Q: The target is S-adenosylmethionine decarboxylase proenzyme from Bacillales: MNTMGRHVIAELKDCNLEKLIDMQYMERVFVDAALEAGAEVREVVFHKFAPYGISGVVIISESHLTIHSFPEHKYASIDIYTCGDLDPHVAANYIMGSLEAKSTQSLELSRGIGPIKINQ

The starting minibinder is: NLNHSGPELLRLVNDLLDAAGRLEAAVANLFAVQRDGDSTKQDVEDAQSDVIRADEEVDEALEPIFQ

Structure prediction before any mutation:
């Protein structure tokens, strides 16, 4: 079935530095974002990402949410891939708000019957 | 639940994070190309193609996690 997913990739700029370096908070934000979007959380893996950033993933039923943060630039990059009727922007907006990003830019890849479409 | 040992799942998740990082970089590059006043239509289309290819790599990294 080709109508399987929506994938949002976003840059988050001028985020709250204390939150970008707080791994426990980041993990909670991403789990809560997945739950807010209606996803079932299967696995959660977060690490330090040198020098001070965080990389992490929440595995949901058939896809994922990820982050790579760069606290030295108050910047994070996220991707949120959801399947079915779930709206990845629900999770993205939750994360953007939680990290207090002052500026964001995003792109969505939609997968349906036919070729991948980029939406901005 | 997923059907992998702890070490195997960690390896697969790290592969996924690596692929996601390359996708994120391709998207950041597309945004930069779009902002650059010297970019051609072909430059934008090439950057878009790179995003699509990187997204396919994310799909490939995801698949074994759910085996």
């Amino acid at each position: 079935m080709n109508t399987m997913g929506r994938h949002v990739i976003a840059e988050l700029k001028d985020c709250n530095l204390e939150k970008l370096i707080d791994m426990q908070y980041m993990e909670r934000v991403f789990v809560d974002a997945a739950l807010e979007a209606g996803a079932e959380v299967r696995e959660v893996v977060f690490h330090k990402f040198a020098p001070y950033g965080i990389s992490g993933v929440v595995i949901i039923s058939e896809s994922h949410l990820t982050i790579h943060s760069f606290p030295e630039h108050k910047y994070a990059s996220i991707d949120i891939y959801t399947c079915g009727d779930l709206d990845p922007h629900v999770a993205a907006n939750y994360i953007m708000g939680s990290l207090e990003a002052k500026s964001t830019q995003s792109l969505e890849l939609s997968r349906g019957i036919g070729p991948i479409k980029i939406n901005q | 639940n997923l059907n992998h040992s702890g070490p195997e799942l960690l390896r697969l998740v790290n592969d996924l994070l690596d692929a996601a990082g390359r996708l994120e970089a391709a998207v950041a590059n597309l945004f930069a190309v779009q902002r650059d006043g010297d970019s051609t239509k072909q430059d934008v289309e090439d950057a878009q193609s790179d995003v699509i290819r990187a997204d396919e790599e994310v799909d490939e990294a995801l698949e074994p996690i759910f085996q």

A: Every structure and binding effect discussed here is computed, not measured.

Q: Will isoleucine in place of Leu17, with threonine in place of Gln34, strengthen the binder's predicted engagement?

A: No, it weakens greatly. Ile17 still rests on the target's Gly56 and Val57 but trades packing on Thr66 for His68. Thr34 loses the hydrogen bond to target Gln120. Neither edit can be blamed alone. The starting design remains the template, the design each candidate is built from and compared with.

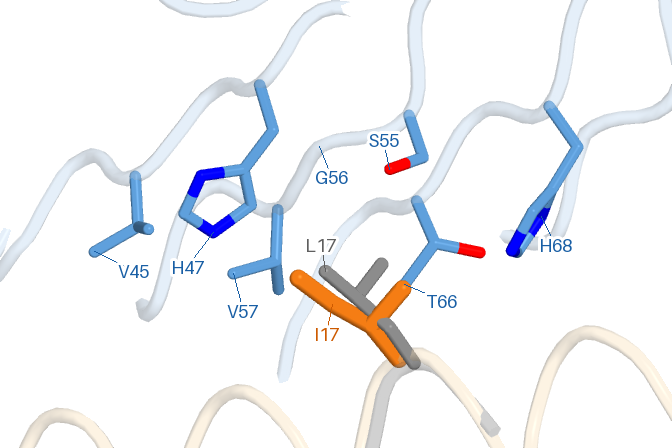
Isoleucine in place of Leu17 near target Gly56, Val57 and His68, with the old side chain gray, the new orange and the target's residues blue. In every panel, a dashed line is a polar contact in that particular model; the text follows the consensus of the predictions, so the two can differ.

Q: Should phenylalanine in place of Leu30, with threonine in place of Phe31, bind better or worse than the template?

A: Far worse, by prediction. Leu30 only grazes target Leu107, whereas Phe31 covers the target's Glu11 and Gln105 through Leu107. Losing that ring may matter, but this candidate has no reliable modelled placement to inspect.

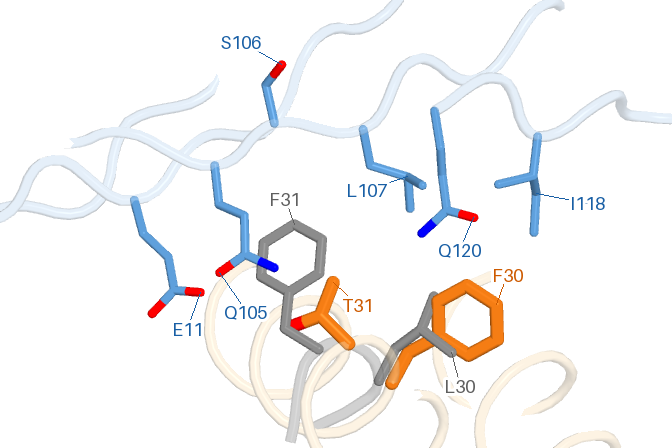
Phenylalanine in place of Leu30 and threonine in place of Phe31, near target Glu11 and Leu107.

Q: Would you expect phenylalanine in place of Asn1, with alanine in place of Asp59, to help engagement?

A: No, I would expect them to hinder it. In the binder's second helix, Asp59 makes a salt bridge with target Arg111 and a hydrogen bond with target Tyr81; alanine can make neither. Phe1 also loses a backbone hydrogen bond to target Arg42.

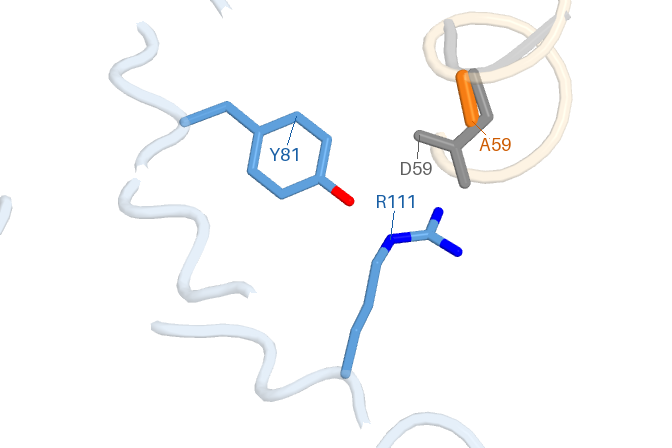
Alanine in place of Asp59, near target Tyr81 and Arg111.

Q: Does leucine in place of Ala20, with threonine in place of Asp55, make the modelled binder stickier?

A: No, it is predicted to be far less sticky. Leu20 reaches beyond the target's Thr66 to His64 and Asp79, perhaps crowding neighbours, which lose contacts. Thr55 gives up a hydrogen bond to target His7 and a salt bridge to target Arg111. Either edit could be responsible.

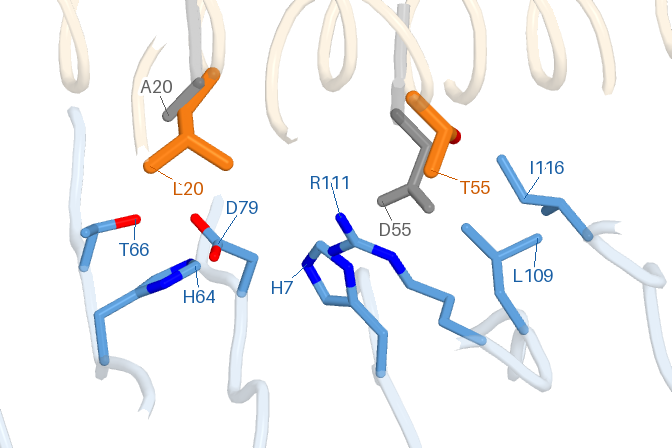
Leucine in place of Ala20 and threonine in place of Asp55, near target Thr66 and Arg111.

Q: Will arginine in place of Asp59 give stronger predicted engagement?

A: No, far weaker. The bonds to target Tyr81 and Arg111 disappear, and a positive side chain now lies against that positive arginine. Repulsion is a likely cause.

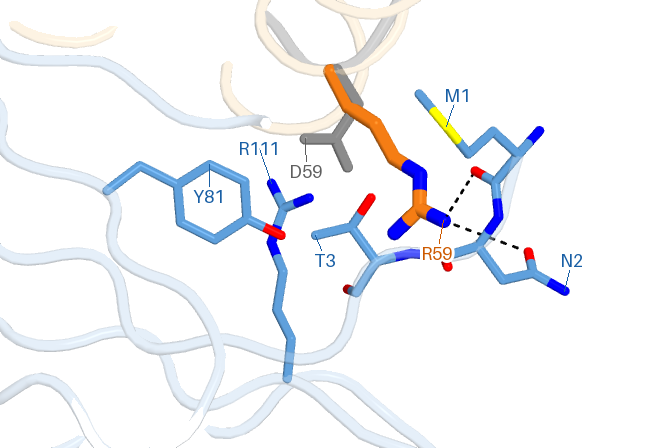
Arginine in place of Asp59, near target Tyr81 and Arg111.

Q: Should threonine in place of Glu24 bind better or worse than the template?

A: About the same, by prediction. Glu24, in the first helix, hydrogen-bonds to the target's Thr66 and His68 but sits near its negative Asp79. Threonine bonds to target Ser77 instead and touches target Ile9. Relief from repulsion may offset the lost bonds. The template stays.

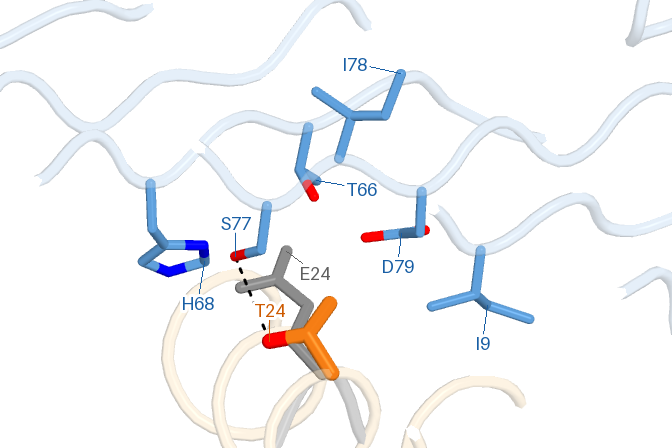
Threonine in place of Glu24, near target Ile9, Ser77 and Asp79.

Q: Would you expect asparagine in place of Asp55 to help?

A: No, it is expected to hinder engagement greatly. The neutral amide keeps the contacts with target His7 and Leu109 but loses the salt bridge to target Arg111, while binder Ile52 leaves target Ile116. These changes do not establish why the drop is so large.

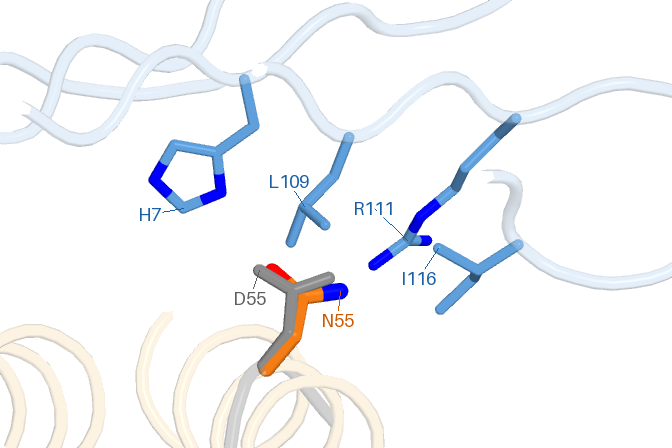
Asparagine in place of Asp55, near target His7, Leu109 and Arg111.

Q: Does isoleucine in place of Leu17, with lysine in place of Glu24, make the modelled binder stickier?

A: Yes, far stickier in the prediction. Lys24 keeps hydrogen bonds to the target's Thr66 and His68 and turns the like-charge encounter with its Asp79 into a salt bridge. Ile17 holds only target Gly56 and Val57. The charge reversal is a plausible explanation, though this candidate cannot separate the edits. Both enter the template.

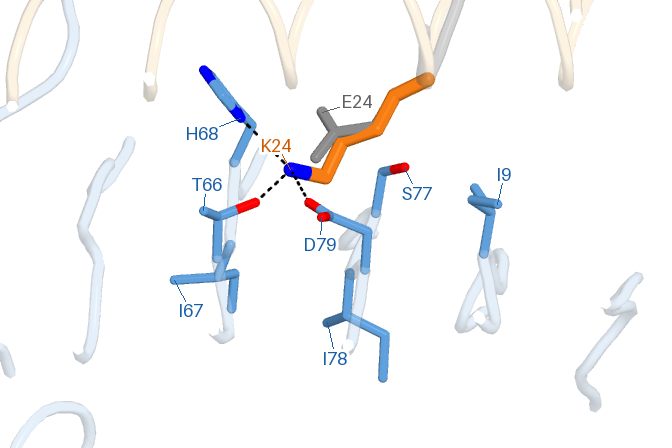
Lysine in place of Glu24, near target Thr66, His68 and Asp79.

Q: Will phenylalanine in place of Gln48, with histidine in place of Phe66, strengthen predicted engagement?

A: No, it becomes much weaker. Phe48 meets target Ile118 as glutamine does, but binder Ile52 loses that contact. Phe66 spreads across the target's Ile59 and its Ser61 to Ser63 loop; the smaller, more polar histidine keeps only Glu62 and bonds to the Ser61 backbone. Reduced packing at either site may contribute.

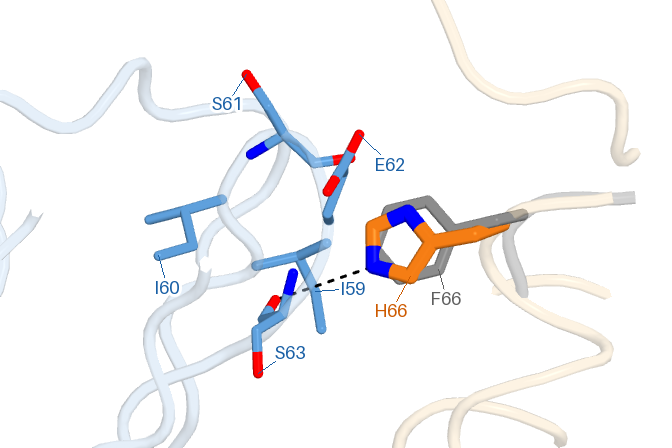
Histidine in place of Phe66, near target Ile59, Ser61 and Glu62.

Q: Should phenylalanine in place of Lys24, with glutamine in place of Asp59, bind better or worse than the template?

A: Predicted binding is far worse. The salt bridges to target Asp79 and Arg111 vanish, and neither uncharged replacement finds a lasting partner. This suggests that charge pairing helps position the helices.

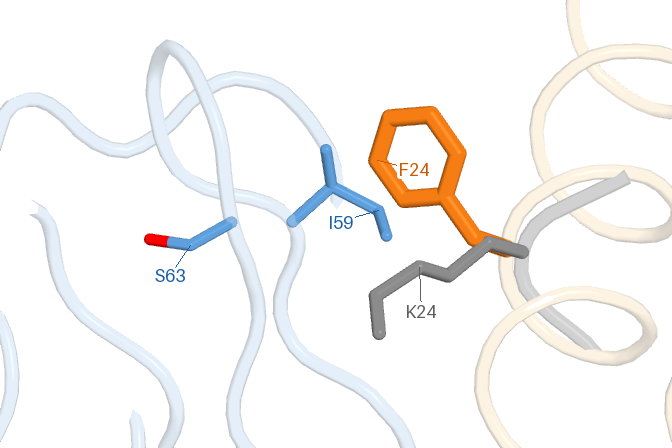
Phenylalanine in place of Lys24, with the old binder laid onto the new pose and target Ile59 and Ser63 drawn.

Q: Would you expect glutamate in place of Ile17, with phenylalanine in place of Val27, to help?

A: No, I would expect a large setback. Glu17 hydrogen-bonds to target Ser55 but puts a charge against nonpolar target Val57. Phe27 spreads beyond valine's partners, target Ile9 and Leu107, while binder Phe31 loses target Glu11 and Leu107. The neighbouring rings may compete for room.

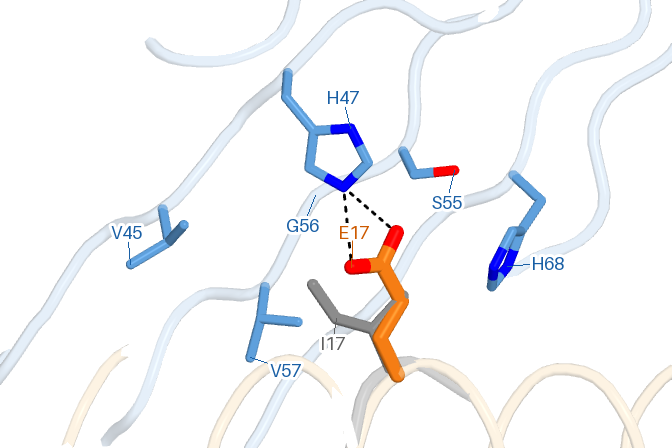
Glutamate in place of Ile17, near target Ser55 and Val57.

Q: Does isoleucine in place of Leu30 make the modelled binder stickier?

A: No, it is predicted to be less sticky. Both side chains merely brush target Leu107, though a faint touch on target Gln120 goes, as does binder Arg35's hydrogen bond to target Gln105. The contacts offer no clear explanation.

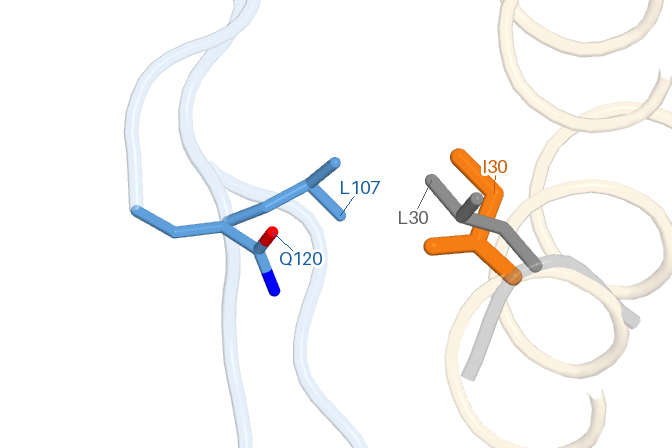
Isoleucine in place of Leu30, near target Leu107 and Gln120.

Q: Will alanine in place of Asp55 give stronger predicted engagement?

A: Yes, stronger. Alanine gives up aspartate's contacts with the target's His7, Leu109 and Arg111, making only a backbone hydrogen bond to Arg111. Binder Val13 gains target Ile59, and binder Val51 shifts from target Leu109 to Ile118. Since asparagine fares badly, removing the charge cannot be the whole reason; perhaps a small, helix-favoring residue seats better. Ala55 joins the template.

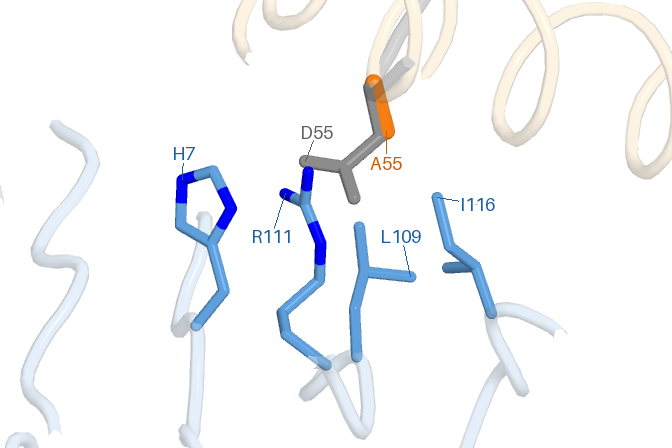
Alanine in place of Asp55, near target His7, Leu109 and Arg111.

Q: Should glutamate in place of Lys24 bind better or worse than the template?

A: Worse, by prediction. Hydrogen bonds to target Thr66 and His68 persist, but the salt bridge with target Asp79 becomes a meeting of like charges. This reversal isolates position 24 and supports lysine's contribution to the earlier gain.

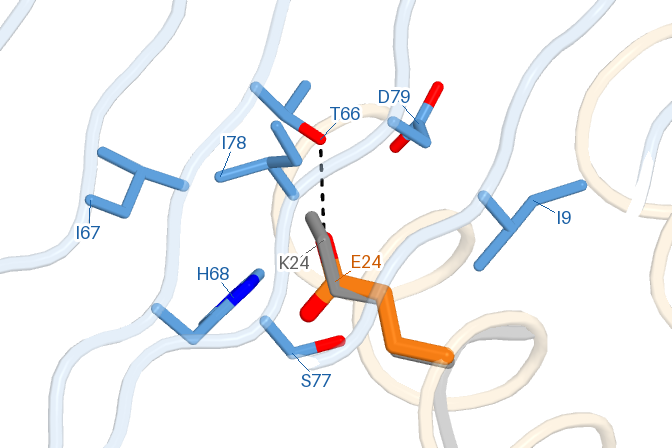
Glutamate in place of Lys24, near target Thr66, His68 and Asp79.

Q: Would you expect tyrosine in place of Phe66 to help?

A: No, predicted engagement seems unaffected. The ring still lies on the target's Ile59, Ser61 and Ser63, losing Glu62 but adding hydrogen bonds to the Ile60 and Ser63 backbone. Those bonds may only repay the cost of taking the hydroxyl out of water. Phe66 stays.

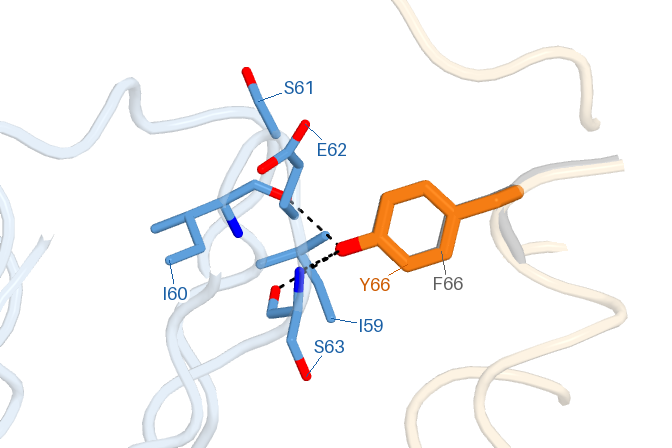
Tyrosine in place of Phe66, near target Ile59, Ile60 and Ser63.

Q: Does glutamate in place of Arg35 make the modelled binder stickier?

A: No, about equally sticky in the prediction. It removes a positive charge near target Lys13 and keeps the hydrogen bond to target Gln105, but forms no salt bridge. Charge seems to matter little here, and Arg35 stays.

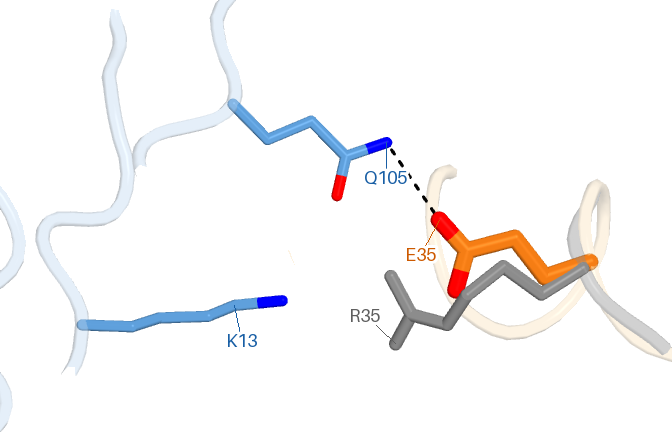
Glutamate in place of Arg35, near target Lys13 and Gln105.

Q: Will phenylalanine in place of Ile17, with leucine in place of Phe66, strengthen predicted engagement?

A: No, it weakens. Phe17 lies against the target's Ser55, Val57 and His68 but loses Gly56 and the backbone hydrogen bond to His68. Leu66 retains only target Glu62, perhaps for want of a broad ring. Either edit could account for the loss.

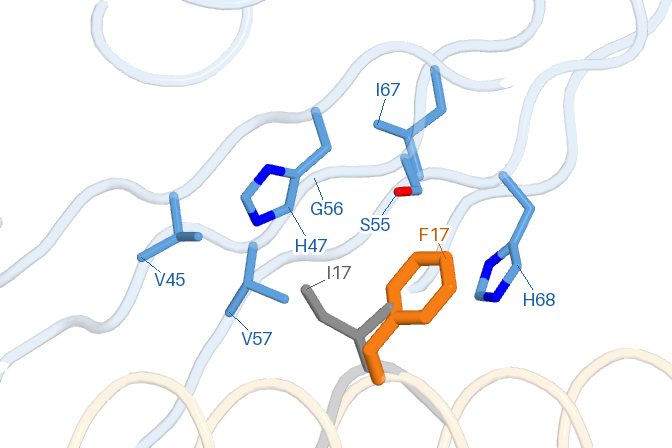
Phenylalanine in place of Ile17, near target Ser55, Val57 and His68.

Q: Which design comes out best?

A: The template carrying Ile17, Lys24 and Ala55. It has a confidently modelled interface and is predicted to bind far better than the start: NLNHSGPELLRLVNDLIDAAGRLKAAVANLFAVQRDGDSTKQDVEDAQSDVIRAAEEVDEALEPIFQ

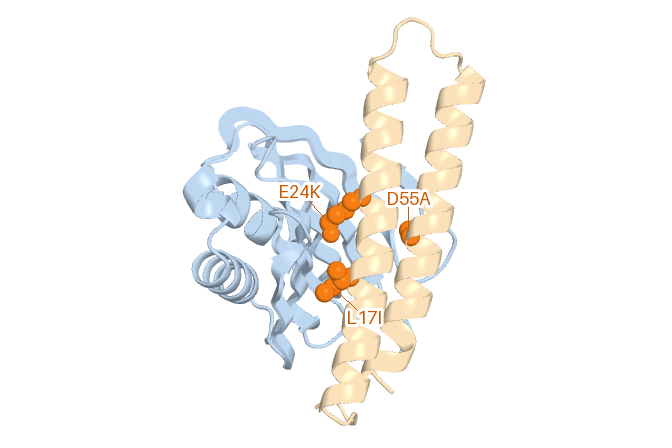
The whole final complex, with the target pale blue, the binder pale orange and side chains that differ from the start as orange spheres.

Q: What does this target want from a binder?

A: The predictions favor helices that lay nonpolar side chains across the target's strands, including binder Val13, Ile17, Val27, Phe31 and Leu62, though isoleucine at 17 shows no isolated benefit. They favor matched charges, with Lys24 facing target Asp79 and Asp59 facing target Arg111. Binder position 55 does best with small alanine, and position 66 suits phenylalanine or tyrosine against the target's loop. Position 35 tolerates either charge.

They disfavor glutamate at binder position 24, arginine at 59, asparagine at 55 and isoleucine at 30. Less certainly, because the edits come in pairs, they also argue against added bulk at 20 or 27, charge at 17, and loss of the ring at 31 or 66.